The target is a phage protein.

Target sequence: MMCEELLQALVQYQMQQGEKPNTLRLNQDYYRAVLEQLAYPDWLIEKKIKNLDQSFLGVQVELTSEVETFEMRQIKKVAEF

Starting binder sequence: DREEEERVLANLGIVLAQMELARDLRAEGRTAESRRILRRVRRREREARRAARGLSGRSRSEIRKAMRWIVEAFQ

Predicted structure:
């Protein structure tokens, strides 16, 4: 199931890296399907996708068409002094 | 063993996601819906904990740390 794959990956990431990812990049259609499988009502899904909740399980969400499902990012910014 | 660990991880992830749903519902004033979700979460959590007992002690410890940390992070 789609939601199980995402949730398993998040937990495994934390087990392996010792920290949560900085950003969870999600395909919008995929994210909608995951929330539906988690029994989120449609009105709440719309709120989460539009701008009412920009995180999932404490990880910042970036909705993008560049991925087919999800991608976890740990981006280390270059220090500027 | 790996398949069992993956199944346990998926179930615990669902528990976390359902706790988040319950929090979202309560914030929107849907308290009865939130309570129904939490009852299901408790049952799933017990099942996941029971399944986790079949894993190595190291795996159980690491899984518990990861889950606790995730719960704390979304508060």
């Amino acid at each position: 199931m789609m939601c199980e794959e995402l949730l398993q990956a998040l937990v495994q990431y934390q087990m392996q890296q010792g920290e949560k990812p900085n950003t969870l990049r999600l395909n919008q259609d995929y994210y909608r399907a995951v929330l539906e499988q988690l029994a989120y009502p449609d009105w709440l899904i719309e709120k989460k996708i539009k701008n009412l909740d920009q995180s999932f399980l404490g990880v910042q969400v970036e909705l993008t068409s560049e991925v087919e499902t999800f991608e976890m990012r740990q981006i280390k910014k270059v220090a500027e002094f | 063993d790996r398949e069992e660990e993956e199944r346990v991880l998926a179930n615990l992830g669902i528990v976390l996601a359902q706790m988040e749903l319950a929090r979202d519902l309560r914030a929107e004033g849907r308290t009865a819906e939130s309570r129904r979700i939490l009852r299901r979460v408790r049952r799933r959590e017990r099942e996941a904990r029971r399944a986790a007992r079949g894993l190595s002690g190291r795996s159980r410890s690491e899984i518990r740390k990861a889950m606790r940390w995730i719960v704390e992070a979304f508060q």

Every structure and every effect on binding described here came from computation, and none was measured in an experiment.

In round 1, the binder variant Leu21→Ile/Arg30→Val was set against the starting sequence, and its predicted binding was inferior. Ile21 touched the target's Leu38 and Tyr40 but lacked the backbone hydrogen bond that Leu21 had made to Tyr40, while Val30 kept the contact with the target's Trp43. The binder's Gln18 and Glu20 also lost their hydrogen bonds to the target backbone, so the helix may have sat less snugly.

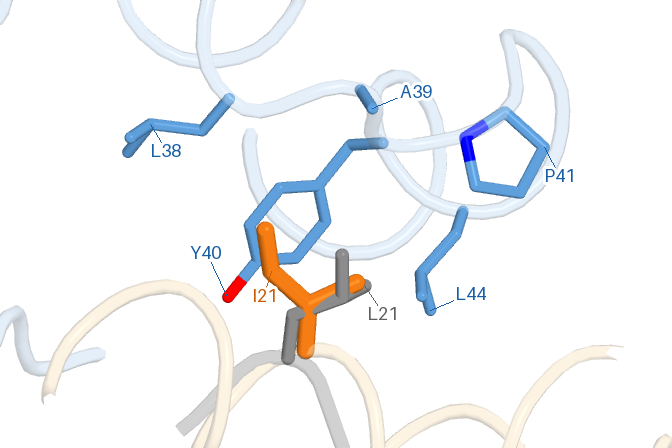
Leu21→Ile, with the old side chain in gray, the new one in orange, and target residues including Leu38 and Tyr40 in blue. Each close-up shows one of several predicted models, with close polar atoms joined by dashes; the text counts only contacts that most of the models share.

After Leu25→Gln/Ala66→Val in round 2, the binder was predicted to bind more loosely. Leu25, in the first helix, had rested against the target's Trp43, which Gln25 only grazed. A polar amide is plausibly a poorer cover for an aromatic ring. In the third helix, Val66 met the target's Val11 instead of Met15, and this may also have contributed.

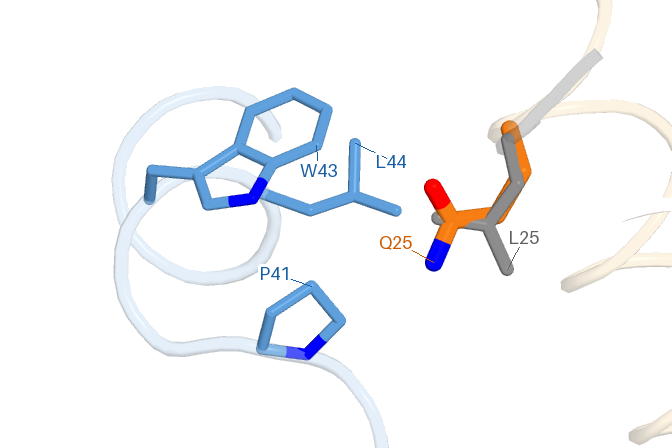
Leu25→Gln beside the target's Pro41, Trp43 and Leu44.

Following Glu6→Asp/Gln18→Ser/Leu25→Phe in round 3, predicted binding was essentially unaltered. Asp6 added a hydrogen bond to the target's Gln8, and Phe25 spread across its Pro41, Trp43 and Leu44. The short Ser18, however, gave up the hydrogen bond to the backbone of the target's Leu38. Gains and losses may have cancelled, and the parent sequence was kept.

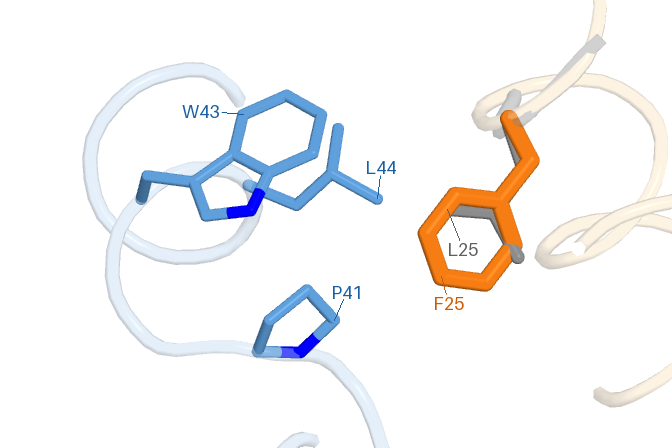
Leu25→Phe with the target's Pro41, Trp43 and Leu44.

In the Ala17→Arg/Asp24→Leu variant of round 4, the modelled interaction was greatly weakened. No reliable bound arrangement emerged, so only the old contacts offered clues. Ala17 had nestled against the target's Leu7 and Leu38, where a long, charged arginine would probably fit badly. Leucine at position 24 could not form the salt bridge that aspartate had made with the target's Lys48.

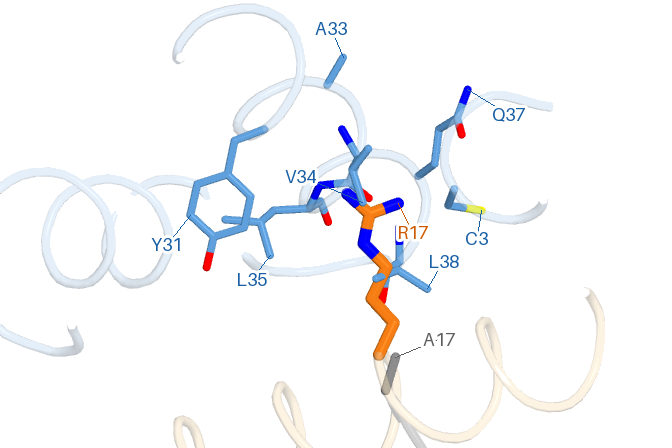
Ala17→Arg laid onto the earlier design's pose, near target residues including Cys3, Val34 and Leu38.

Round 5 compared Asp24→Glu/Ala51→Leu with the parent sequence, and predicted binding was superior. Glu24 kept the salt bridge to the target's Lys48 and added a hydrogen bond to its Tyr40, although the binder's Glu20 lost its own bridge to that lysine. The longer acid may have reached these partners more comfortably. Position 51, in the second helix, made no lasting contact either way, but an indirect effect could not be excluded. Both substitutions entered the parent sequence.

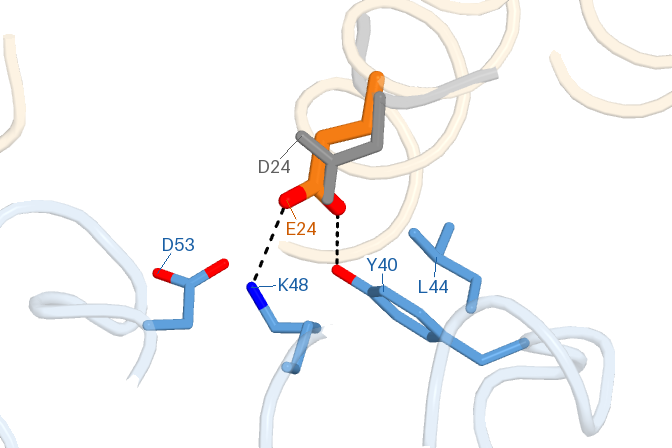
Asp24→Glu among the target's Tyr40, Leu44, Lys48 and Asp53.

After Glu6→Arg/Leu16→Ile in round 6, the binder was expected to bind as before. Position 6 stayed against the target's Gln8 despite the charge reversal, suggesting that charge mattered little there. Ile16 settled more closely on the target's Leu57, while the binder's Ile70 lost the target's Val11 and Gln14. Neither substitution was adopted.

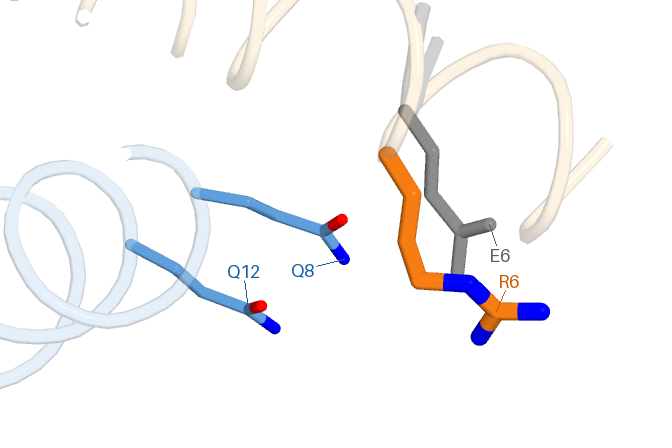
Glu6→Arg next to the target's Gln8 and Gln12.

Following Gln18→Val/Glu20→Phe in round 7, computed binding was reduced. The original side chains had hydrogen-bonded to the target backbone at Leu38 and Leu57, respectively, which neither replacement could do. Val18 made no stable contact, and Phe20 lay against the target's Leu57 and Gly58. The added nonpolar contact apparently did not repay the lost bonds.

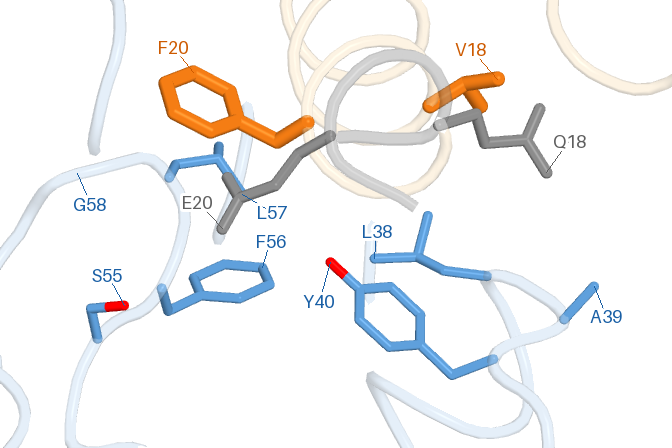
Gln18→Val/Glu20→Phe with target residues including Leu38, Leu57 and Gly58.

In round 8, the Arg30→Val/Ile37→Glu/Glu62→Val variant had a weaker predicted interaction. Val30, in a loop, still touched the target's Trp43, Glu37 remained at the fringe of the interface, and Val62 moved onto the target's Met15. These contacts did not explain the decline. As in round 1, which also included Val30, the binder's Gln18 lost its hydrogen bond, but neither round tested the valine alone.

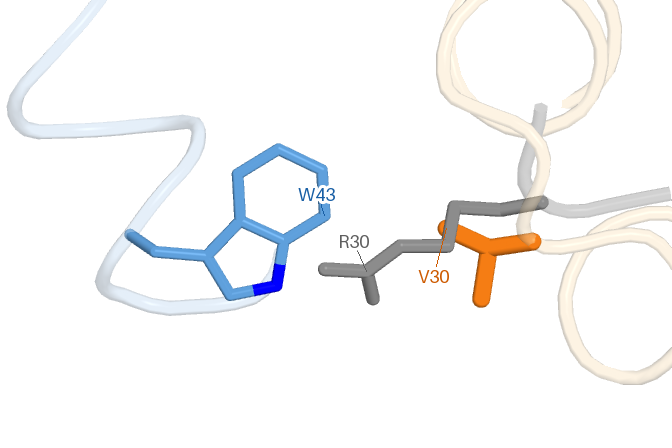
Arg30→Val beside the target's Trp43.

Round 9 set Glu6→Tyr/Leu9→Phe/Phe74→Gln against the parent sequence, and predicted binding was indistinguishable. Tyr6 stayed on the target's Gln8, and Phe9 covered its Val11 as well as Met15, so this patch appeared to accept a larger hydrophobic group. Gln74 gave up the phenylalanine's contact with the target's Leu57, perhaps offsetting any gain. The parent sequence stood.

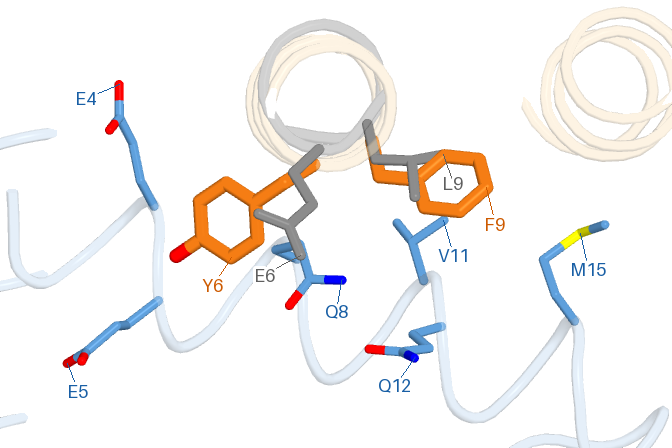
Glu6→Tyr/Leu9→Phe facing target residues including Gln8, Val11 and Met15.

After Leu21→Met/Glu24→Val/Leu25→Ile in round 10, the binder was predicted to bind less tightly. Met21 extended from the target's Tyr40 to its Ala39 and Pro41, and Ile25 kept the leucine's partners. Val24 touched the target's Leu44 but forfeited both the Lys48 salt bridge and the Tyr40 hydrogen bond. Losing the acid was a plausible cause, consistent with round 4.

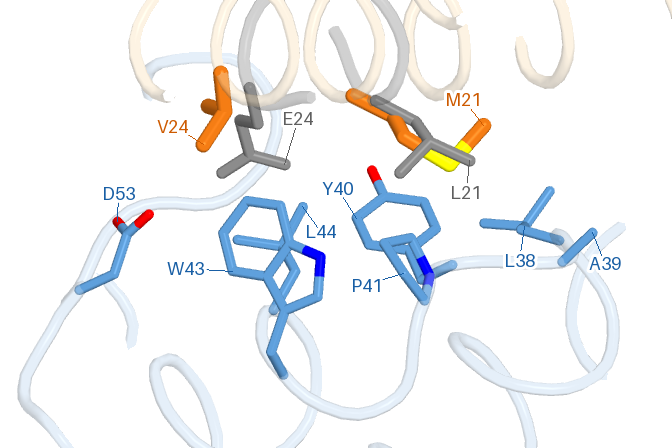
Leu21→Met/Glu24→Val with target residues including Tyr40, Pro41 and Leu44.

Following Val15→Ala/Ile70→Val in round 11, predicted binding was enhanced. Position 15 had no steady partner on the target before or after. Val70 kept the target's Val11 but let go of Gln14, while the binder's Leu9 and Trp69 gained contact with the target's Val11 and Met15, respectively. Smaller side chains may have let the helices settle better, and alanine also favors helical structure more than valine does. Both substitutions were carried forward.

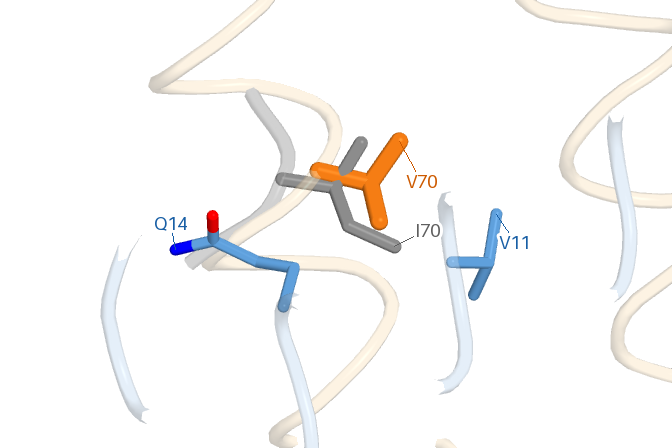
Ile70→Val against the target's Val11 and Gln14.

In the Glu6→Asn/Glu62→Asp/Phe74→Tyr variant of round 12, the modelled interaction was preserved. Asn6 added a hydrogen bond to the target's Gln8, and Asp62 leaned on its Met15. Near the binder's C-terminus, Tyr74 lost the target's Leu57, and the neighboring Val70 and Ala73 lost contacts too. With no net benefit, the parent sequence was unchanged.

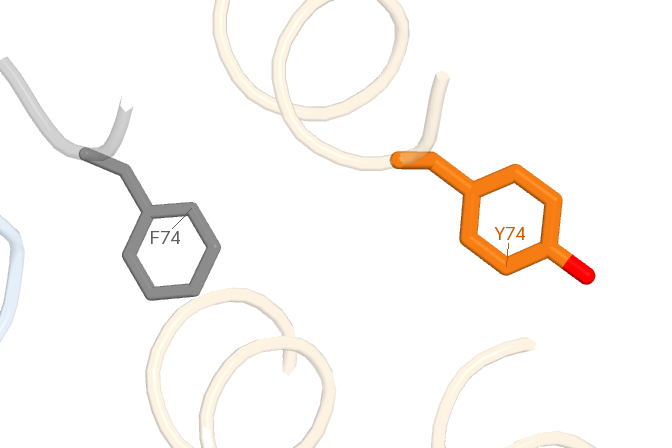
Phe74→Tyr with the old binder laid onto the new pose, and no target residue close enough to be drawn.

Round 13 compared Ile14→Val/Lys65→Arg/Phe74→Tyr with the parent sequence, and predicted binding was superior. Val14 kept the target's Glu4 and Leu7 but no longer reached Cys3 or Leu38, and neither Arg65 nor Tyr74 held a steady contact. The visible gain lay elsewhere, in a salt bridge from the binder's Arg44 to the target's Glu4. Trimming position 14 may have allowed that approach, though it was not tested separately. All three substitutions were retained.

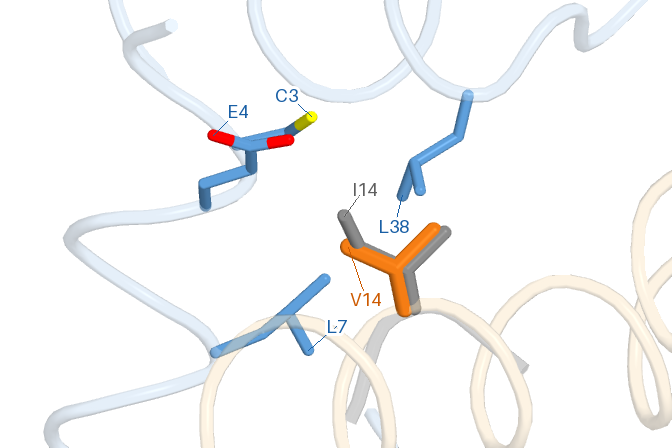
Ile14→Val among the target's Cys3, Glu4, Leu7 and Leu38.

After Leu16→Lys/Glu24→Asp/Glu62→Phe in round 14, the binder was expected to bind more loosely. Lys16 only brushed the target's Leu57, and Phe62 rested on its Met15, which the binder's Leu9 lost. Asp24, one methylene shorter than glutamate, no longer bridged to the target's Lys48. Together with round 5, this suggested that reach mattered there as well as charge.

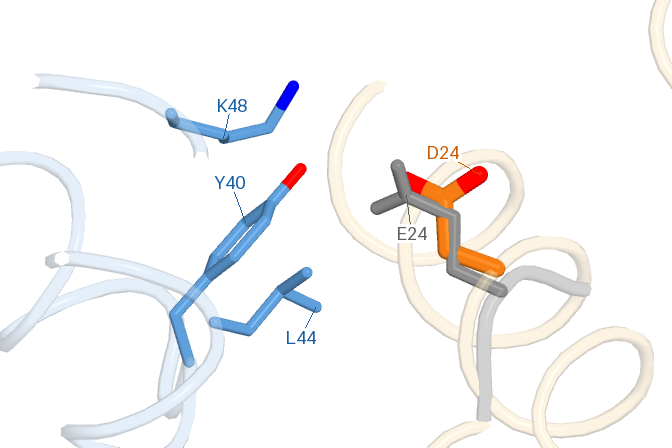
Glu24→Asp near the target's Tyr40, Leu44 and Lys48.

Following Arg2→Tyr/Glu28→Tyr in round 15, computed binding was about the same. Position 2 gave up only a glancing contact with the target's Gln12. Tyr28 remained on the target's Trp43 and replaced the salt bridge to Lys47 with packing against that residue. The bridge thus seemed replaceable, but the substitutions were not kept.

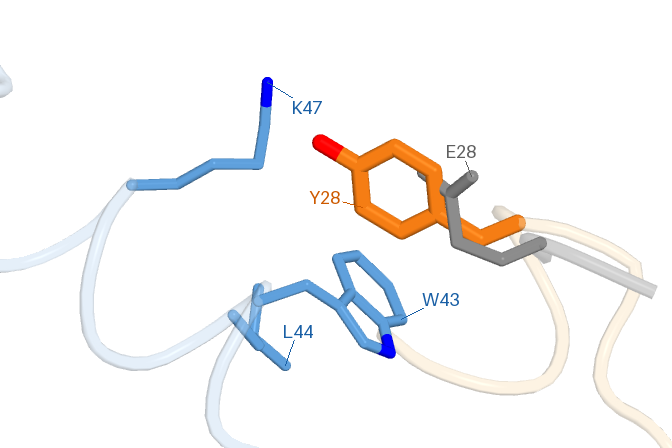
Glu28→Tyr with the target's Trp43, Leu44 and Lys47.

In round 16, the Glu6→Asn/Glu62→Asp/Trp69→Leu variant had a stronger predicted interaction. Asn6 hydrogen-bonded to the target's Gln12, and Asp62 had no lasting contact. Leu69 only skimmed the target's Gln14, whereas the tryptophan had pressed against both Val11 and Gln14. Meanwhile, the binder's Val14, Glu20 and Arg40 gained contact with the target's Cys3, Leu57 and Ala39, respectively. Removing the bulky ring may have let the binder seat better, since Asn6 and Asp62 had brought no gain in round 12, albeit in different company. This variant became the parent sequence.

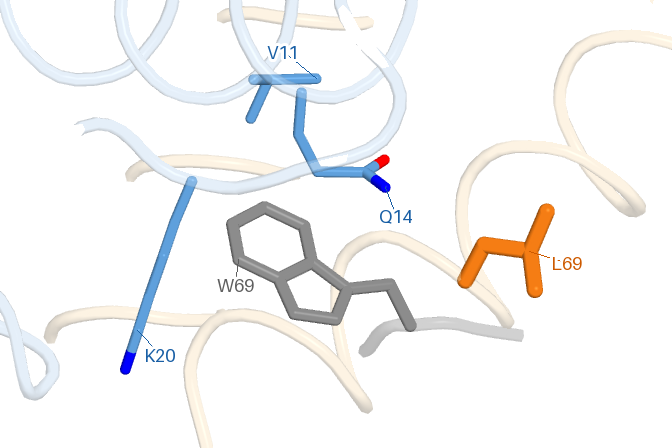
Trp69→Leu beside the target's Val11, Gln14 and Lys20.

Round 17 set Asn6→Met/Leu9→Ile/Gln18→Asn against the parent sequence, and predicted binding was inferior. Met6 touched the target's Gln8 and Gln12 without the hydrogen bond. Ile9 kept the target's Val11 and Met15 and added Gln8, while Asn18 still bonded to the backbone of its Leu38. The binder's Val14 and Arg44 lost packing against the target's Cys3 and Glu4, hinting at a small shift, but no single cause stood out.

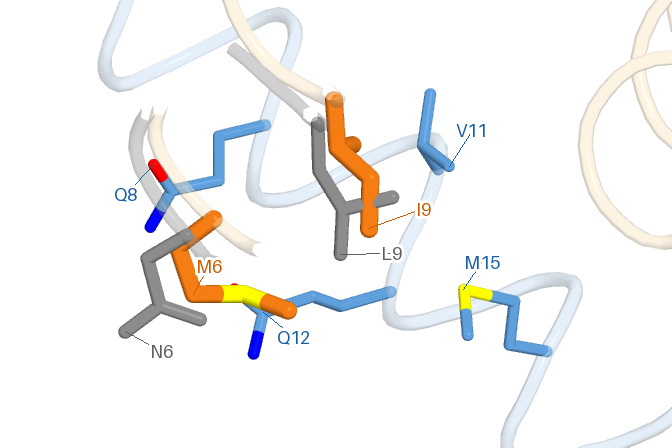
Asn6→Met/Leu9→Ile along the target's Gln8, Val11, Gln12 and Met15.

After Leu9→His/Ala10→Asn in round 18, the binder was predicted to bind far more loosely. The more polar His9 abandoned the target's Val11 and Met15, which leucine, isoleucine and phenylalanine had all covered. Asn10 pressed on the target's Glu4, which alanine had scarcely met, and the binder's Asn6 lost its contacts. Uncovering the hydrophobic patch, crowding at position 10, or both could have loosened this end of the helix.

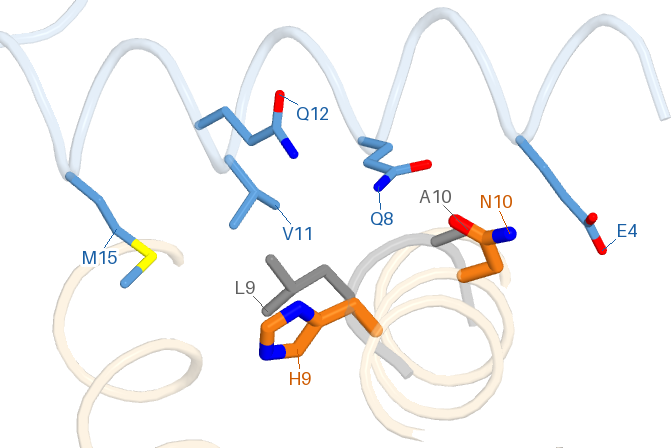
Leu9→His/Ala10→Asn opposite target residues including Glu4, Val11 and Met15.

Following Leu69→Phe/Val70→Ile in round 19, predicted binding was greatly reduced. Phe69 lay against the target's Gln14, but Ile70 only grazed Val11, whereas the valine had contacted both. The contacts that the binder's Val14, Glu20 and Arg40 had gained in round 16 disappeared. Extra bulk here probably disturbed the seating of the whole binder, in keeping with rounds 11 and 16.

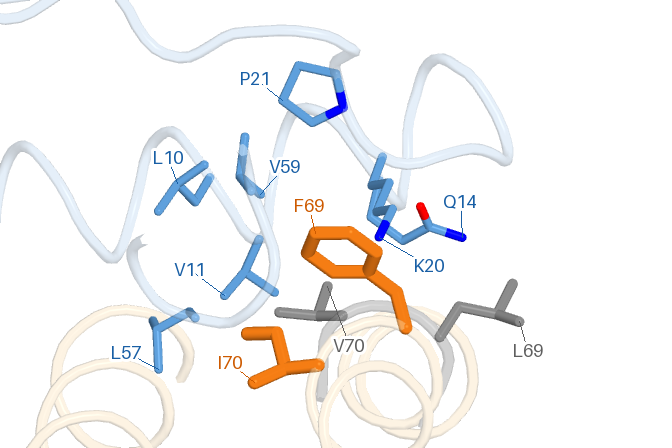
Leu69→Phe/Val70→Ile with the old binder laid onto the new pose, near target residues including Leu10, Val11 and Gln14.

The best design was therefore the one from round 16, combining the substitutions of rounds 5, 11, 13 and 16. It was predicted to bind far better than the starting sequence, with a confidently modelled interface.

Final binder sequence: DREEENRVLANLGVALAQMELARELRAEGRTAESRRILRRVRRREREARRLARGLSGRSRSDIRRAMRLVVEAYQ

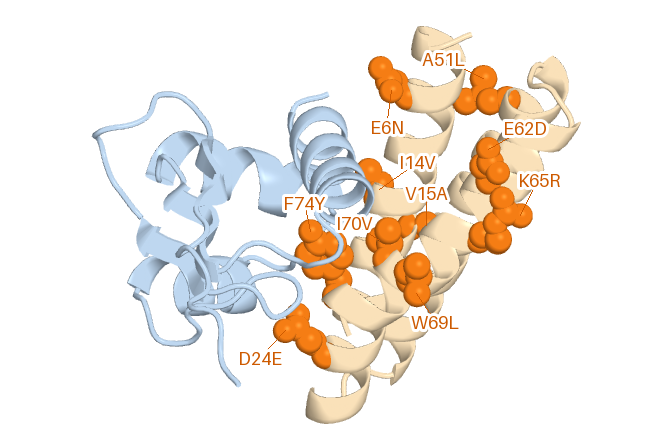
The final complex, with the target in pale blue, the binder in pale orange and the side chains that differ from the start as orange spheres.

Although substitutions were always made in groups, the predictions favored a consistent pattern. The binder's first helix carried much of the interface: Leu9 covered the target's Val11 and Met15, the compact Val14 and Ala17 lay against its Leu7, and Leu21 and Leu25 met its Tyr40 and Pro41. Polar contacts flanked these, with the binder's Gln18 bonded to the backbone of the target's Leu38, Glu24 paired with the target's Lys48, and Arg44 of the second helix paired with the target's Glu4. Position 6 accepted varied chemistry.

In the third helix, the predictions favored the modest Leu69 and Val70 near the target's Val11 and Gln14. In the final model, the binder's Tyr74, which had no steady partner when introduced, hydrogen-bonded to the backbone of the target's Leu10 and lay among its Gln14, Lys20, Pro21, Leu57 and Val59. The predictions disfavored variants with polar residues at binder positions 9 or 25, a large charged residue at 17, a shortened or missing acid at 24, or renewed bulk at 69 and 70.